# Side-chain substitutions in a nanobody against a bacterial XRE family regulator

The starting design is a nanobody (VHH) of 116 residues, modelled against a bacterial transcriptional regulator of the XRE family. All structures and binding effects described here come from computational prediction, and none has been measured in a laboratory.

Target sequence: MTAEPEERAEAQSTERNHGPQPIAALLERHGLKPSQLVEASGEQLTHKMVARAVKGRELTANVRGKVLRALNAASGESYAERDLFTYTPRS

Starting nanobody: EVQLVESGGGLVQAGGSLRLSCAASGSIGSIDDMGWYRQAPGKQRVVVASITSDGTTEYSNSVKGRFTISRDNAKNTVYLQMNSLKPEDTAVYYCWLFLEDYSSYWGQGTQVTVSS

Predicted starting complex, target first:
């Protein structure tokens, strides 16, 4: 397979925008602010990373994992990544 | 304190149009992103459309070509023009905004009902 035009076009952007993500609604459901995820994280999660998660600016798999663990810690729930984000890393 | 005031919802026949508005007021810093989510009965609240401060838009696949998001930065207001409405568009529509200080706010929701 020689070309992946959809992936190639998107790879030329250093910051893909998927629009607001399901995590925004989850934060509202739990009464959580982005800053509370930062405070609940033991993994150096930043406000900018959480903002990107909410706004749908594409995150690496590692950062998505940090956001997920922070949300589960702050909410007491056991969400999966597909509950927070509409996109997945390309393999 | 930020307050969001939504308007424009209601009952409309399939194929019809509605225009939603959401005005932000109060102690507002710089608004980064604005958008609309919707929630049908028994479903999760999902994104419909969004617009950045520089005018970049995103739409869910289910509304592309039918809905148009716009904003008036001078009035801190976001709009959603909904054309060619279908019964599956029936939901409570929530406006949403995200400020540059990382805070976000939701409107109280406005009902849109599309009859067949």
């Amino acid at each position: 397979m020689t070309a992946e035009p959809e992936e190639r076009a998107e790879a030329q952007s250093t910051e893909r925008n998927h629009g607001p993500q399901p995590i925004a609604a989850l934060l509202e459901r739990h009464g959580l602010k982005p800053s509370q995820l930062v405070e609940a994280s033991g993994e150096q999660l930043t406000h900018k990373m959480v903002a990107r998660a909410v706004k749908g600016r594409e995150l690496t798999a590692n950062v998505r994992g940090k956001v997920l663990r922070a949300l589960n810690a702050a909410s007491g729930e056991s969400y999966a990544e597909r509950d927070l984000f509409t996109y997945t890393p390309r393999s | 304190e930020v307050q969001l005031v939504e308007s424009g919802g209601g009952l409309v026949q399939a194929g019809g149009s509605l225009r939603l508005s959401c005005a932000a007021s109060g102690s507002i810093g710089s608004i980064d992103d604005m958008g609309w989510y919707r929630q049908a009965p028994g479903k999760q609240r999902v994104v419909v459309a969004s617009i950045t401060s520089d005018g970049t838009t995103e739409y869910s696949n289910s509304v592309k070509g039918r809905f148009t998001i716009s904003r008036d930065n001078a009035k801190n207001t976001v709009y959603l023009q909904m054309n060619s409405l279908k019964p599956e568009d029936t939901a409570v529509y929530y406006c949403w905004l995200f400020l540059e200080d990382y805070s976000s706010y939701w409107g109280q929701g406005t009902q849109v009902t599309v009859s067949s």

Numbering runs sequentially along each chain rather than following an antibody scheme. The nanobody's Tyr37, Val47, Ser50 and Glu58 lie against a target loop spanning Asn17 to Gln21, while its Arg45 and Trp106 meet the helix that follows. In CDR3, Trp96 rests on target Pro20 and Val54, and Phe98 and Tyr102 cover a helical surface from target His47 to Lys55. In CDR1, Asp32 and Asp33 form salt bridges with target Lys55 and Arg57, respectively.

Every substitution is in the nanobody. Each mutant is built from and compared with the incumbent, the best design so far.

## Glu58Leu

What happens when a CDR2 acid becomes a hydrocarbon side chain?

Result: The mutant is predicted to bind much better and becomes the incumbent. Glu58 lies against target Asn17 and Gly19, whereas leucine lies against Asn17 and His18. The glutamate has no salt bridge there, so removing it probably spares the cost of drawing an unpaired charge out of water.

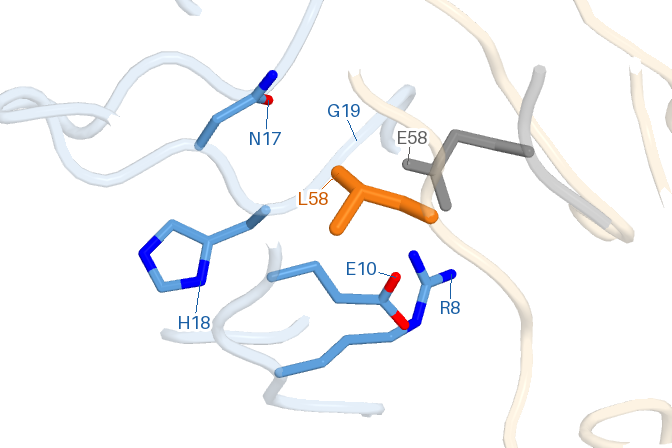
Glu58Leu beside target Asn17, His18 and Gly19, with the old side chain gray, the new one orange and target residues blue. Only one of the repeated predictions is pictured each time, with dashes for its possible hydrogen bonds; the description keeps to bonds found in a majority of the models.

## Asp101Trp

How does a large aromatic ring fare in place of a CDR3 aspartate?

Result: The calculation strongly disfavors it. Asp101 has no steady contact with the target, yet the tryptophan mutant cannot be placed reliably. The contacts do not explain this loss.

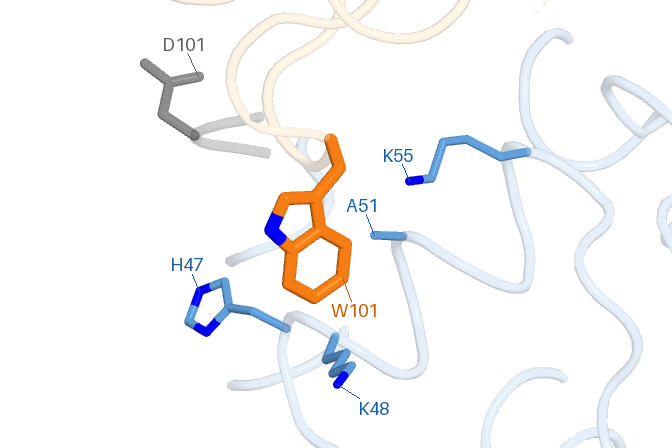
Asp101Trp, overlaid on the incumbent's pose, with target His47, Lys48, Ala51 and Lys55.

## Asp32Gln + Trp96Phe + Phe98Glu

What follows from neutralizing a CDR1 acid, shrinking one CDR3 ring and exchanging another for an acid?

Result: The predicted effect is strongly negative. The binding pose becomes uncertain. Glutamine cannot reproduce Asp32's salt bridge to target Lys55, and phenylalanine offers less surface to target Pro20 and Val54. Glu98 also brings a charge to the nonpolar patch at target Ala51 and Val54. Any of these could contribute.

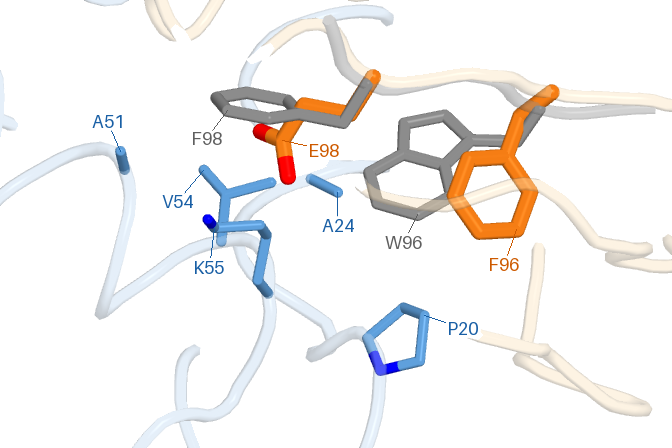
Phe98Glu and Trp96Phe, overlaid on the incumbent's pose, with target Pro20, Ala51, Val54 and Lys55.

## Asp33Trp

What does tryptophan do at CDR1 position 33?

Result: It is predicted to destabilize the complex greatly. Asp33 rests against target Lys55 and pairs with Arg57, while the mutant has no dependable pose. A small acid suits these basic neighbors, so lost charge, added bulk or both are likely causes.

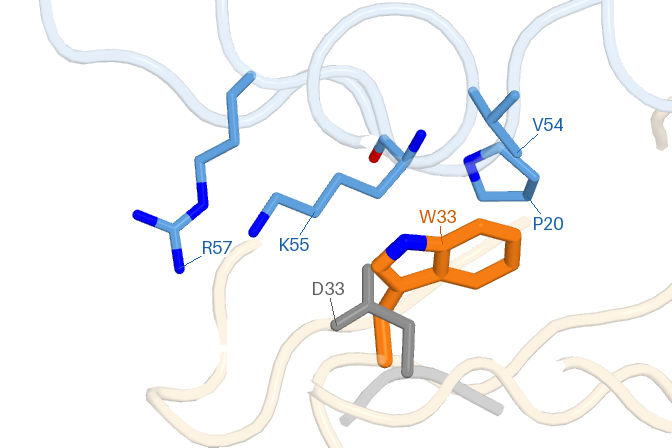
Asp33Trp near target Lys55 and Arg57.

## Asp33Glu + Thr56Val + Leu58Trp

How does a longer CDR1 acid combine with two hydrophobic substitutions in CDR2?

Result: This mutant is predicted to bind far worse. No clear docking arrangement emerges. Glutamate keeps the charge that pairs with target Arg57 but changes its reach, and tryptophan may crowd target Asn17 and His18 where leucine fits. Thr56 has no steady contact to lose. The individual effects cannot be separated.

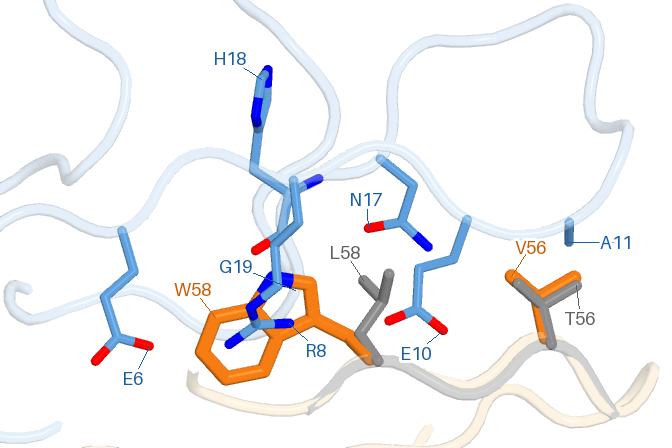
Leu58Trp and Thr56Val, overlaid on the incumbent's pose, with target Asn17, His18 and Gly19.

## Ser50Asp + Thr56Asn + Tyr59Trp

What comes of adding an acid, an amide and a larger ring to CDR2?

Result: The combination is heavily disfavored by the calculation. Its position on the target is unresolved. Of the original residues, only Ser50 makes steady contact, against target Pro20. A carboxylate is a poor partner for that nonpolar ring, which makes Asp50 a plausible but unproven culprit.

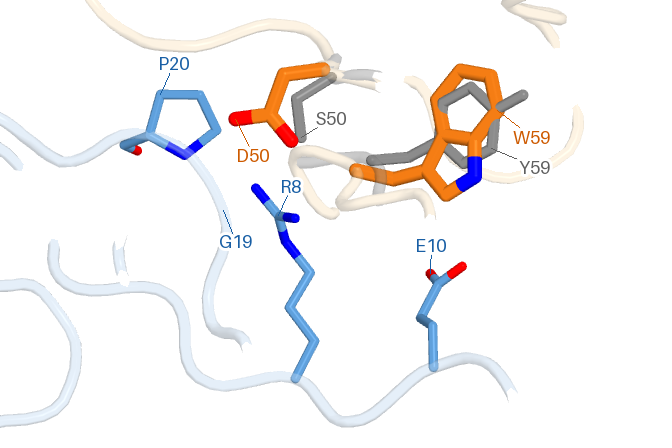
Ser50Asp and Tyr59Trp, overlaid on the incumbent's pose, with target Arg8, Glu10, Gly19 and Pro20.

## Tyr59Gln

What if glutamine replaces this CDR2 tyrosine?

Result: The predicted effect is about neutral, and the incumbent stays. Neither side chain engages the target steadily, which suggests that the interface does not need a ring here.

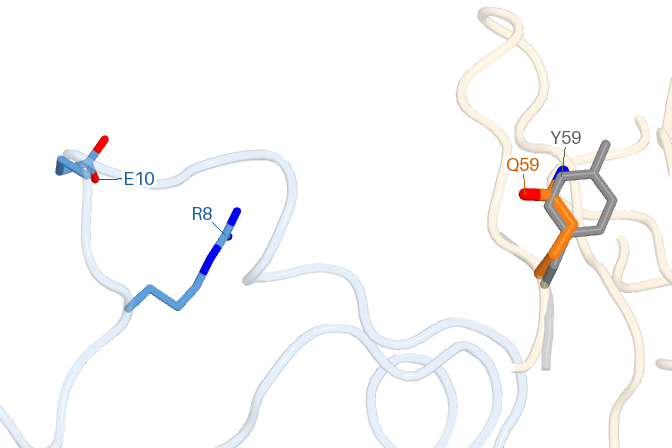
Tyr59Gln with target Arg8 and Glu10.

## Leu58Arg

How does a positive charge fare at CDR2 position 58?

Result: Arginine is predicted to bind much worse than leucine. Both lie against target Asn17 and His18, and arginine even adds hydrogen bonds to their backbone. Those bonds may not repay the cost of partly burying a charge. Additional contacts do not guarantee a better prediction.

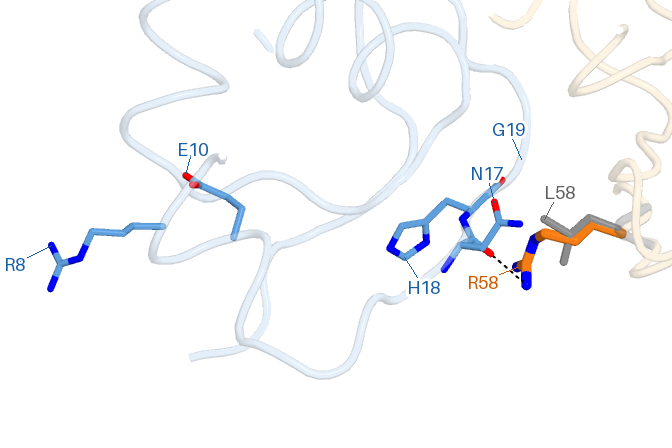
Leu58Arg beside target Asn17, His18 and Gly19.

## Asp32Glu + Thr52Ser + Phe98Ile

What is the effect of keeping each residue's broad chemistry while changing its shape, across all three CDRs?

Result: The calculation disfavors the mutant by a wide margin. It yields no trustworthy pose. A longer acid may misalign the salt bridge to target Lys55, and branched isoleucine may cover target Ala51, Val54 and Lys55 less well than phenylalanine. Thr52 only grazes target Asn17 and Arg57, though its replacement cannot be ruled out as a cause.

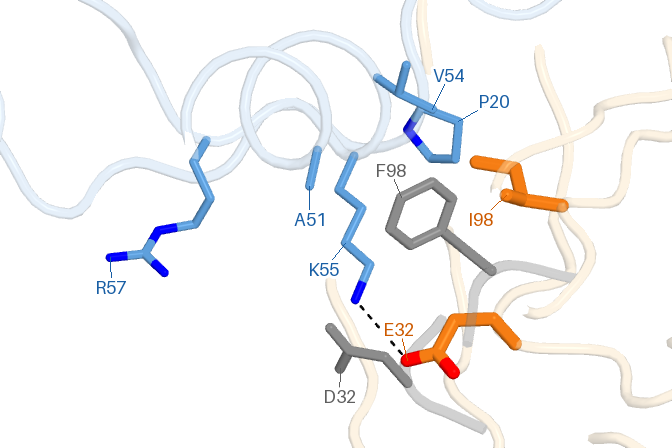
Phe98Ile and Asp32Glu near target Ala51, Val54, Lys55 and Arg57.

## Asp101Trp + Tyr102Phe + Ser104Gln

What happens when CDR3 gains a tryptophan, loses a tyrosine hydroxyl and trades serine for an amide?

Result: The set is predicted to stabilize the complex, and this mutant becomes the incumbent. Phe102 keeps tyrosine's contacts with target His47, Lys48 and Ala51. Where Ser104 has no steady partner, the longer Gln104 reaches target Ala24, resting against it and hydrogen bonding to its backbone.

That new contact is a plausible source of the gain, but the substitutions are not separated. Trp101 makes no steady contact and is strongly disfavored alone, so its effect appears to depend on its neighbors.

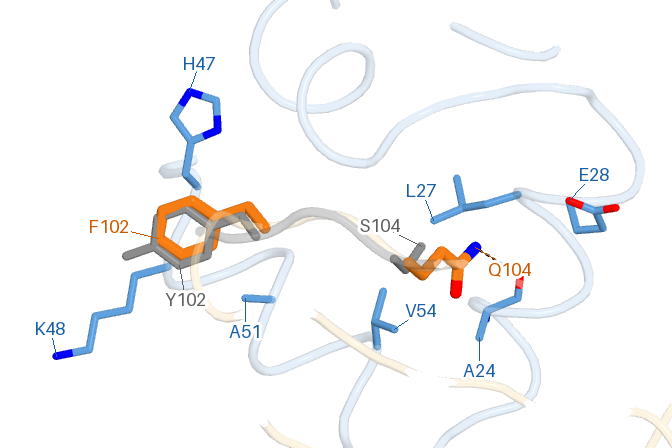
Tyr102Phe and Ser104Gln with target Ala24, His47, Lys48 and Ala51.

## Ser50Asn + Trp96Phe + Phe98Met

How does a CDR2 amide combine with a smaller ring and a flexible chain in CDR3?

Result: Predicted binding is far worse. The mutant's placement is uncertain. In the incumbent, Ser50 and Trp96 both touch target Pro20, so enlarging one and shrinking the other may spoil the fit around it. Methionine also changes the surface offered to target Ala51, Val54 and Lys55, and its own effect is unknown.

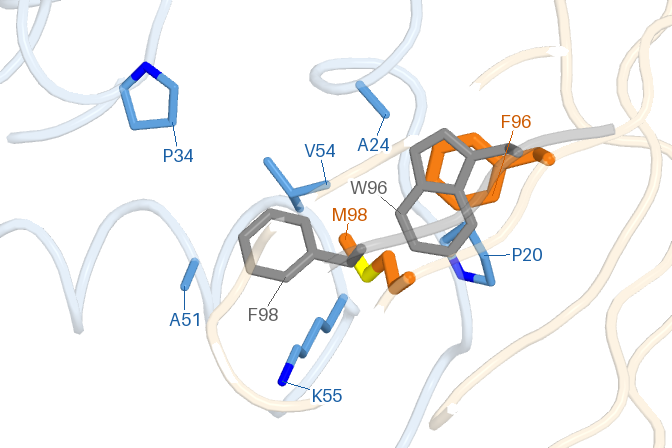
Phe98Met and Trp96Phe near target Pro20, Ala51, Val54 and Lys55.

## Asp32Arg + Ser50Gln + Leu58Val

What results from reversing a CDR1 charge while lengthening one CDR2 side chain and shortening another?

Result: Together they are predicted to destabilize the complex severely. No reliable pose remains. Arginine would repel target Lys55, which Asp32 attracts. Glutamine may crowd target Pro20, and valine may fall short of target Asn17 and His18.

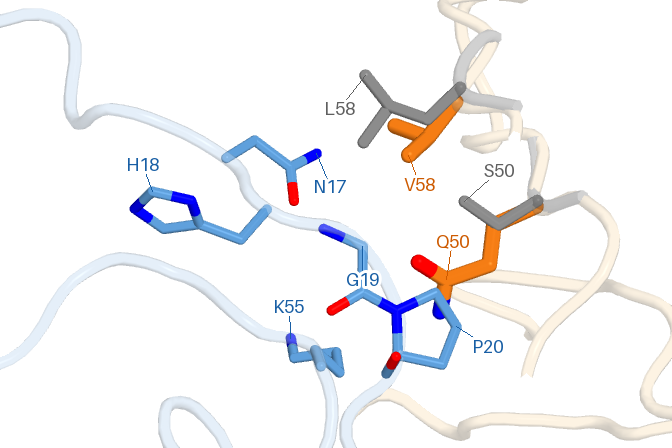
Leu58Val and Ser50Gln, overlaid on the incumbent's pose, with target Asn17, His18 and Pro20.

## Ser50Glu + Thr52Tyr + Trp96Gly

What if two CDR2 side chains grow while one in CDR3 is removed?

Result: The predicted effect is large and negative. The model finds no convincing placement. Glycine removes the ring that rests on target Pro20, while Glu50 brings a charge toward the same proline. Tyrosine adds bulk where Thr52 only brushes target Asn17 and Arg57. Disrupted packing around the proline is a reasonable guess.

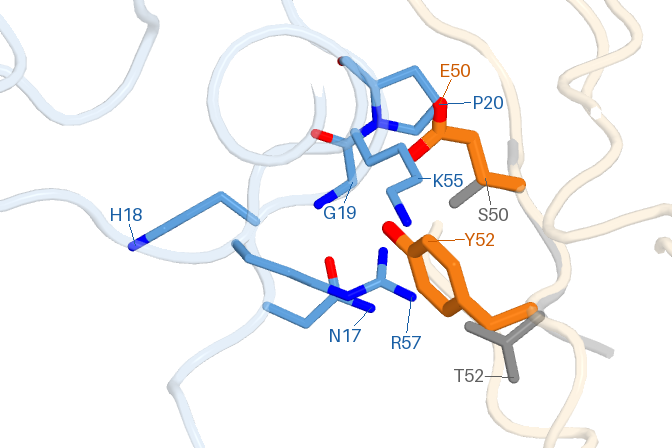
Thr52Tyr and Ser50Glu, overlaid on the incumbent's pose, with target Asn17, Pro20 and Arg57.

## Gln104Tyr

How does an aromatic side chain compare with the amide at CDR3 position 104?

Result: Tyrosine is strongly disfavored by the calculation. Gln104 touches target Ala24 and hydrogen bonds to its backbone, whereas the mutant has no well-defined pose. A rigid ring probably cannot reproduce that geometry. Since serine permits docking without the bond, bulk may matter as well.

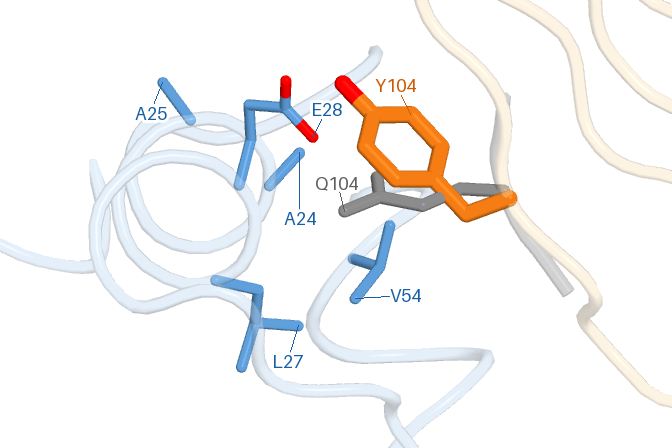
Gln104Tyr, overlaid on the incumbent's pose, with target Ala24, Ala25, Leu27 and Glu28.

## Ser50Gly + Leu58Gln + Phe98Met

What do glycine and glutamine in CDR2 do alongside methionine in CDR3?

Result: The mutant is predicted to bind better and takes over as the incumbent. Gly50 only skims target Pro20, which serine rests against. Gln58 keeps leucine's contacts with target Asn17 and His18, adds Gly19 and hydrogen bonds to the Asn17 backbone. Met98 preserves phenylalanine's contacts with target Ala51, Val54 and Lys55, and the nanobody's Tyr37 newly touches target Ala25.

Removing the serine side chain may let the surfaces settle differently, but the credit belongs to the set. Methionine is evidently acceptable at position 98 in this setting.

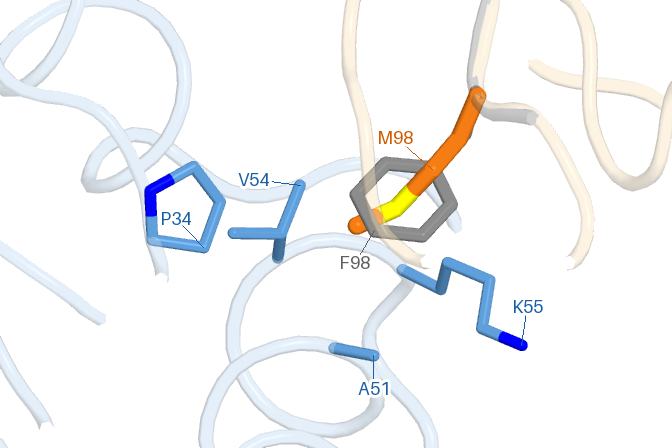
Phe98Met with target Pro34, Ala51, Val54 and Lys55.

## Gln58Glu

What happens when this CDR2 amide becomes an acid of nearly the same shape?

Result: The substitution is predicted to destabilize the complex sharply. Glutamine lies along target Asn17 to Gly19 and bonds to the Asn17 backbone, but the glutamate mutant has no secure pose. Glutamate adds a charge and cannot donate a hydrogen bond. With the leucine and arginine results, this suggests that the site prefers an uncharged residue.

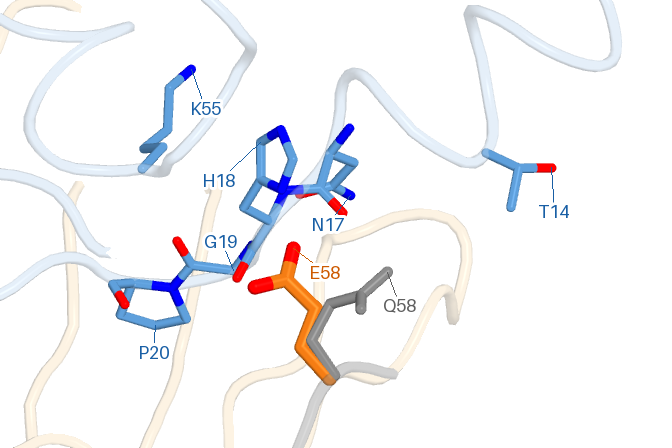
Gln58Glu, overlaid on the incumbent's pose, with target Asn17, His18, Gly19 and Pro20.

## Asp32Leu + Asp33Lys + Phe102Glu

What follows from replacing both CDR1 aspartates and introducing an acid into CDR3?

Result: This mutant is predicted to bind far worse. Its docking is unresolved. Neither leucine nor lysine can keep the salt bridges to target Lys55 and Arg57, and lysine would face like charges. Glu102 also gives up the ring that covers target His47 and Ala51. All three changes may contribute.

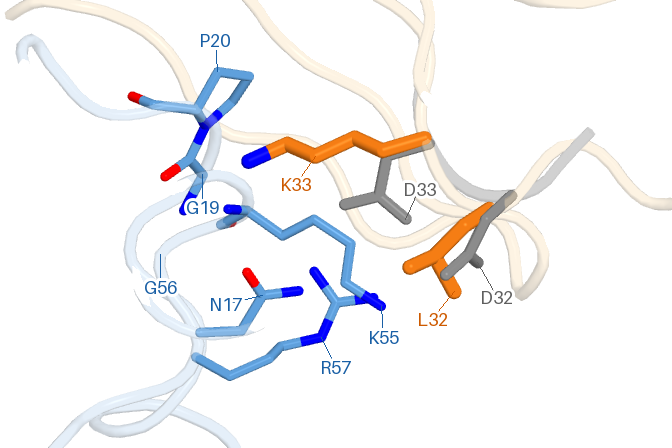
Asp33Lys and Asp32Leu, overlaid on the incumbent's pose, with target Lys55, Gly56 and Arg57.

## Gln58Met

How does methionine compare with glutamine at CDR2 position 58?

Result: Predicted binding is essentially unchanged, so the incumbent keeps glutamine. Methionine covers the same target residues, Asn17, His18 and Gly19, without the backbone hydrogen bond. That bond therefore seems dispensable when an uncharged chain of similar length fills the space.

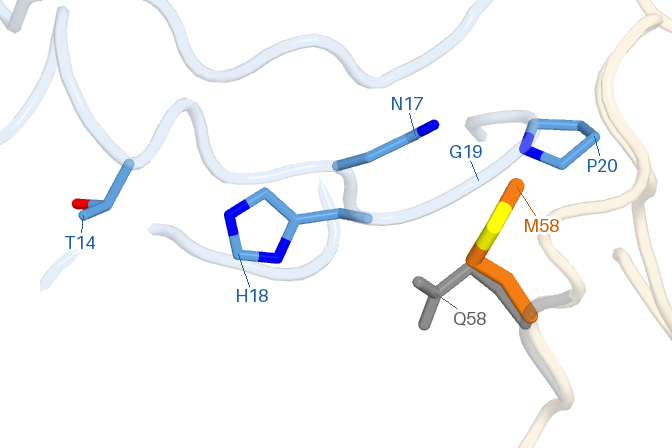
Gln58Met beside target Asn17, His18 and Gly19.

## The final design

The best design overall carries Ser50Gly + Glu58Gln + Phe98Met + Asp101Trp + Tyr102Phe + Ser104Gln relative to the start. It is predicted to bind far better than the starting nanobody, and its interface is modelled with confidence.

Final nanobody: EVQLVESGGGLVQAGGSLRLSCAASGSIGSIDDMGWYRQAPGKQRVVVAGITSDGTTQYSNSVKGRFTISRDNAKNTVYLQMNSLKPEDTAVYYCWLMLEWFSQYWGQGTQVTVSS

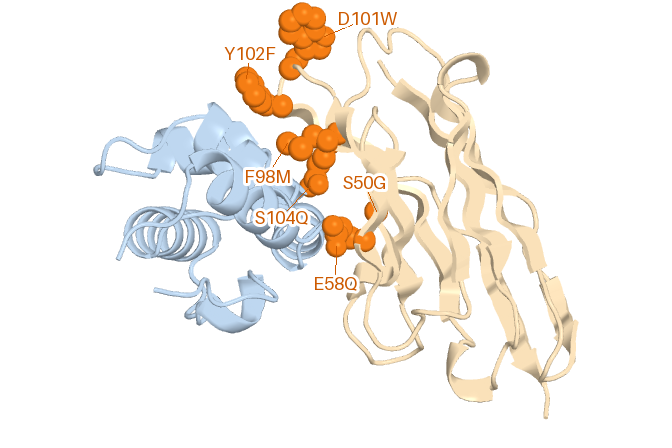
The whole final complex, with the target pale blue, the nanobody pale orange and side chains that differ from the start shown as orange spheres.

## What this target wants from a binder

Along the target's Asn17 to Gly19 loop, the predictions favor an uncharged side chain of moderate size at nanobody position 58. Leucine, glutamine and methionine all serve, while glutamate and arginine are disfavored.

Around target Pro20, they favor keeping Tyr37, Val47 and Trp96, with serine or glycine at position 50. Every mutant that enlarges residue 50 or shrinks Trp96 fares poorly, although each carries other substitutions too.

On the target's helices, the favored designs place phenylalanine or methionine at position 98, against Ala51, Val54 and Lys55, and an aromatic ring at position 102, against His47 and Ala51. Gln104 reaches the backbone of target Ala24, where tyrosine is strongly disfavored. The framework's Arg45 and Trp106 also contact this helix, but like Tyr37 and Val47 they are never varied.

Opposite target Lys55 and Arg57, the predictions favor retaining Asp32 and Asp33, though only Asp33 is tested alone. Overall, they favor short acids at this basic patch and uncharged, well-fitting side chains at the other varied contacts, and they argue against unpaired charges and excess bulk.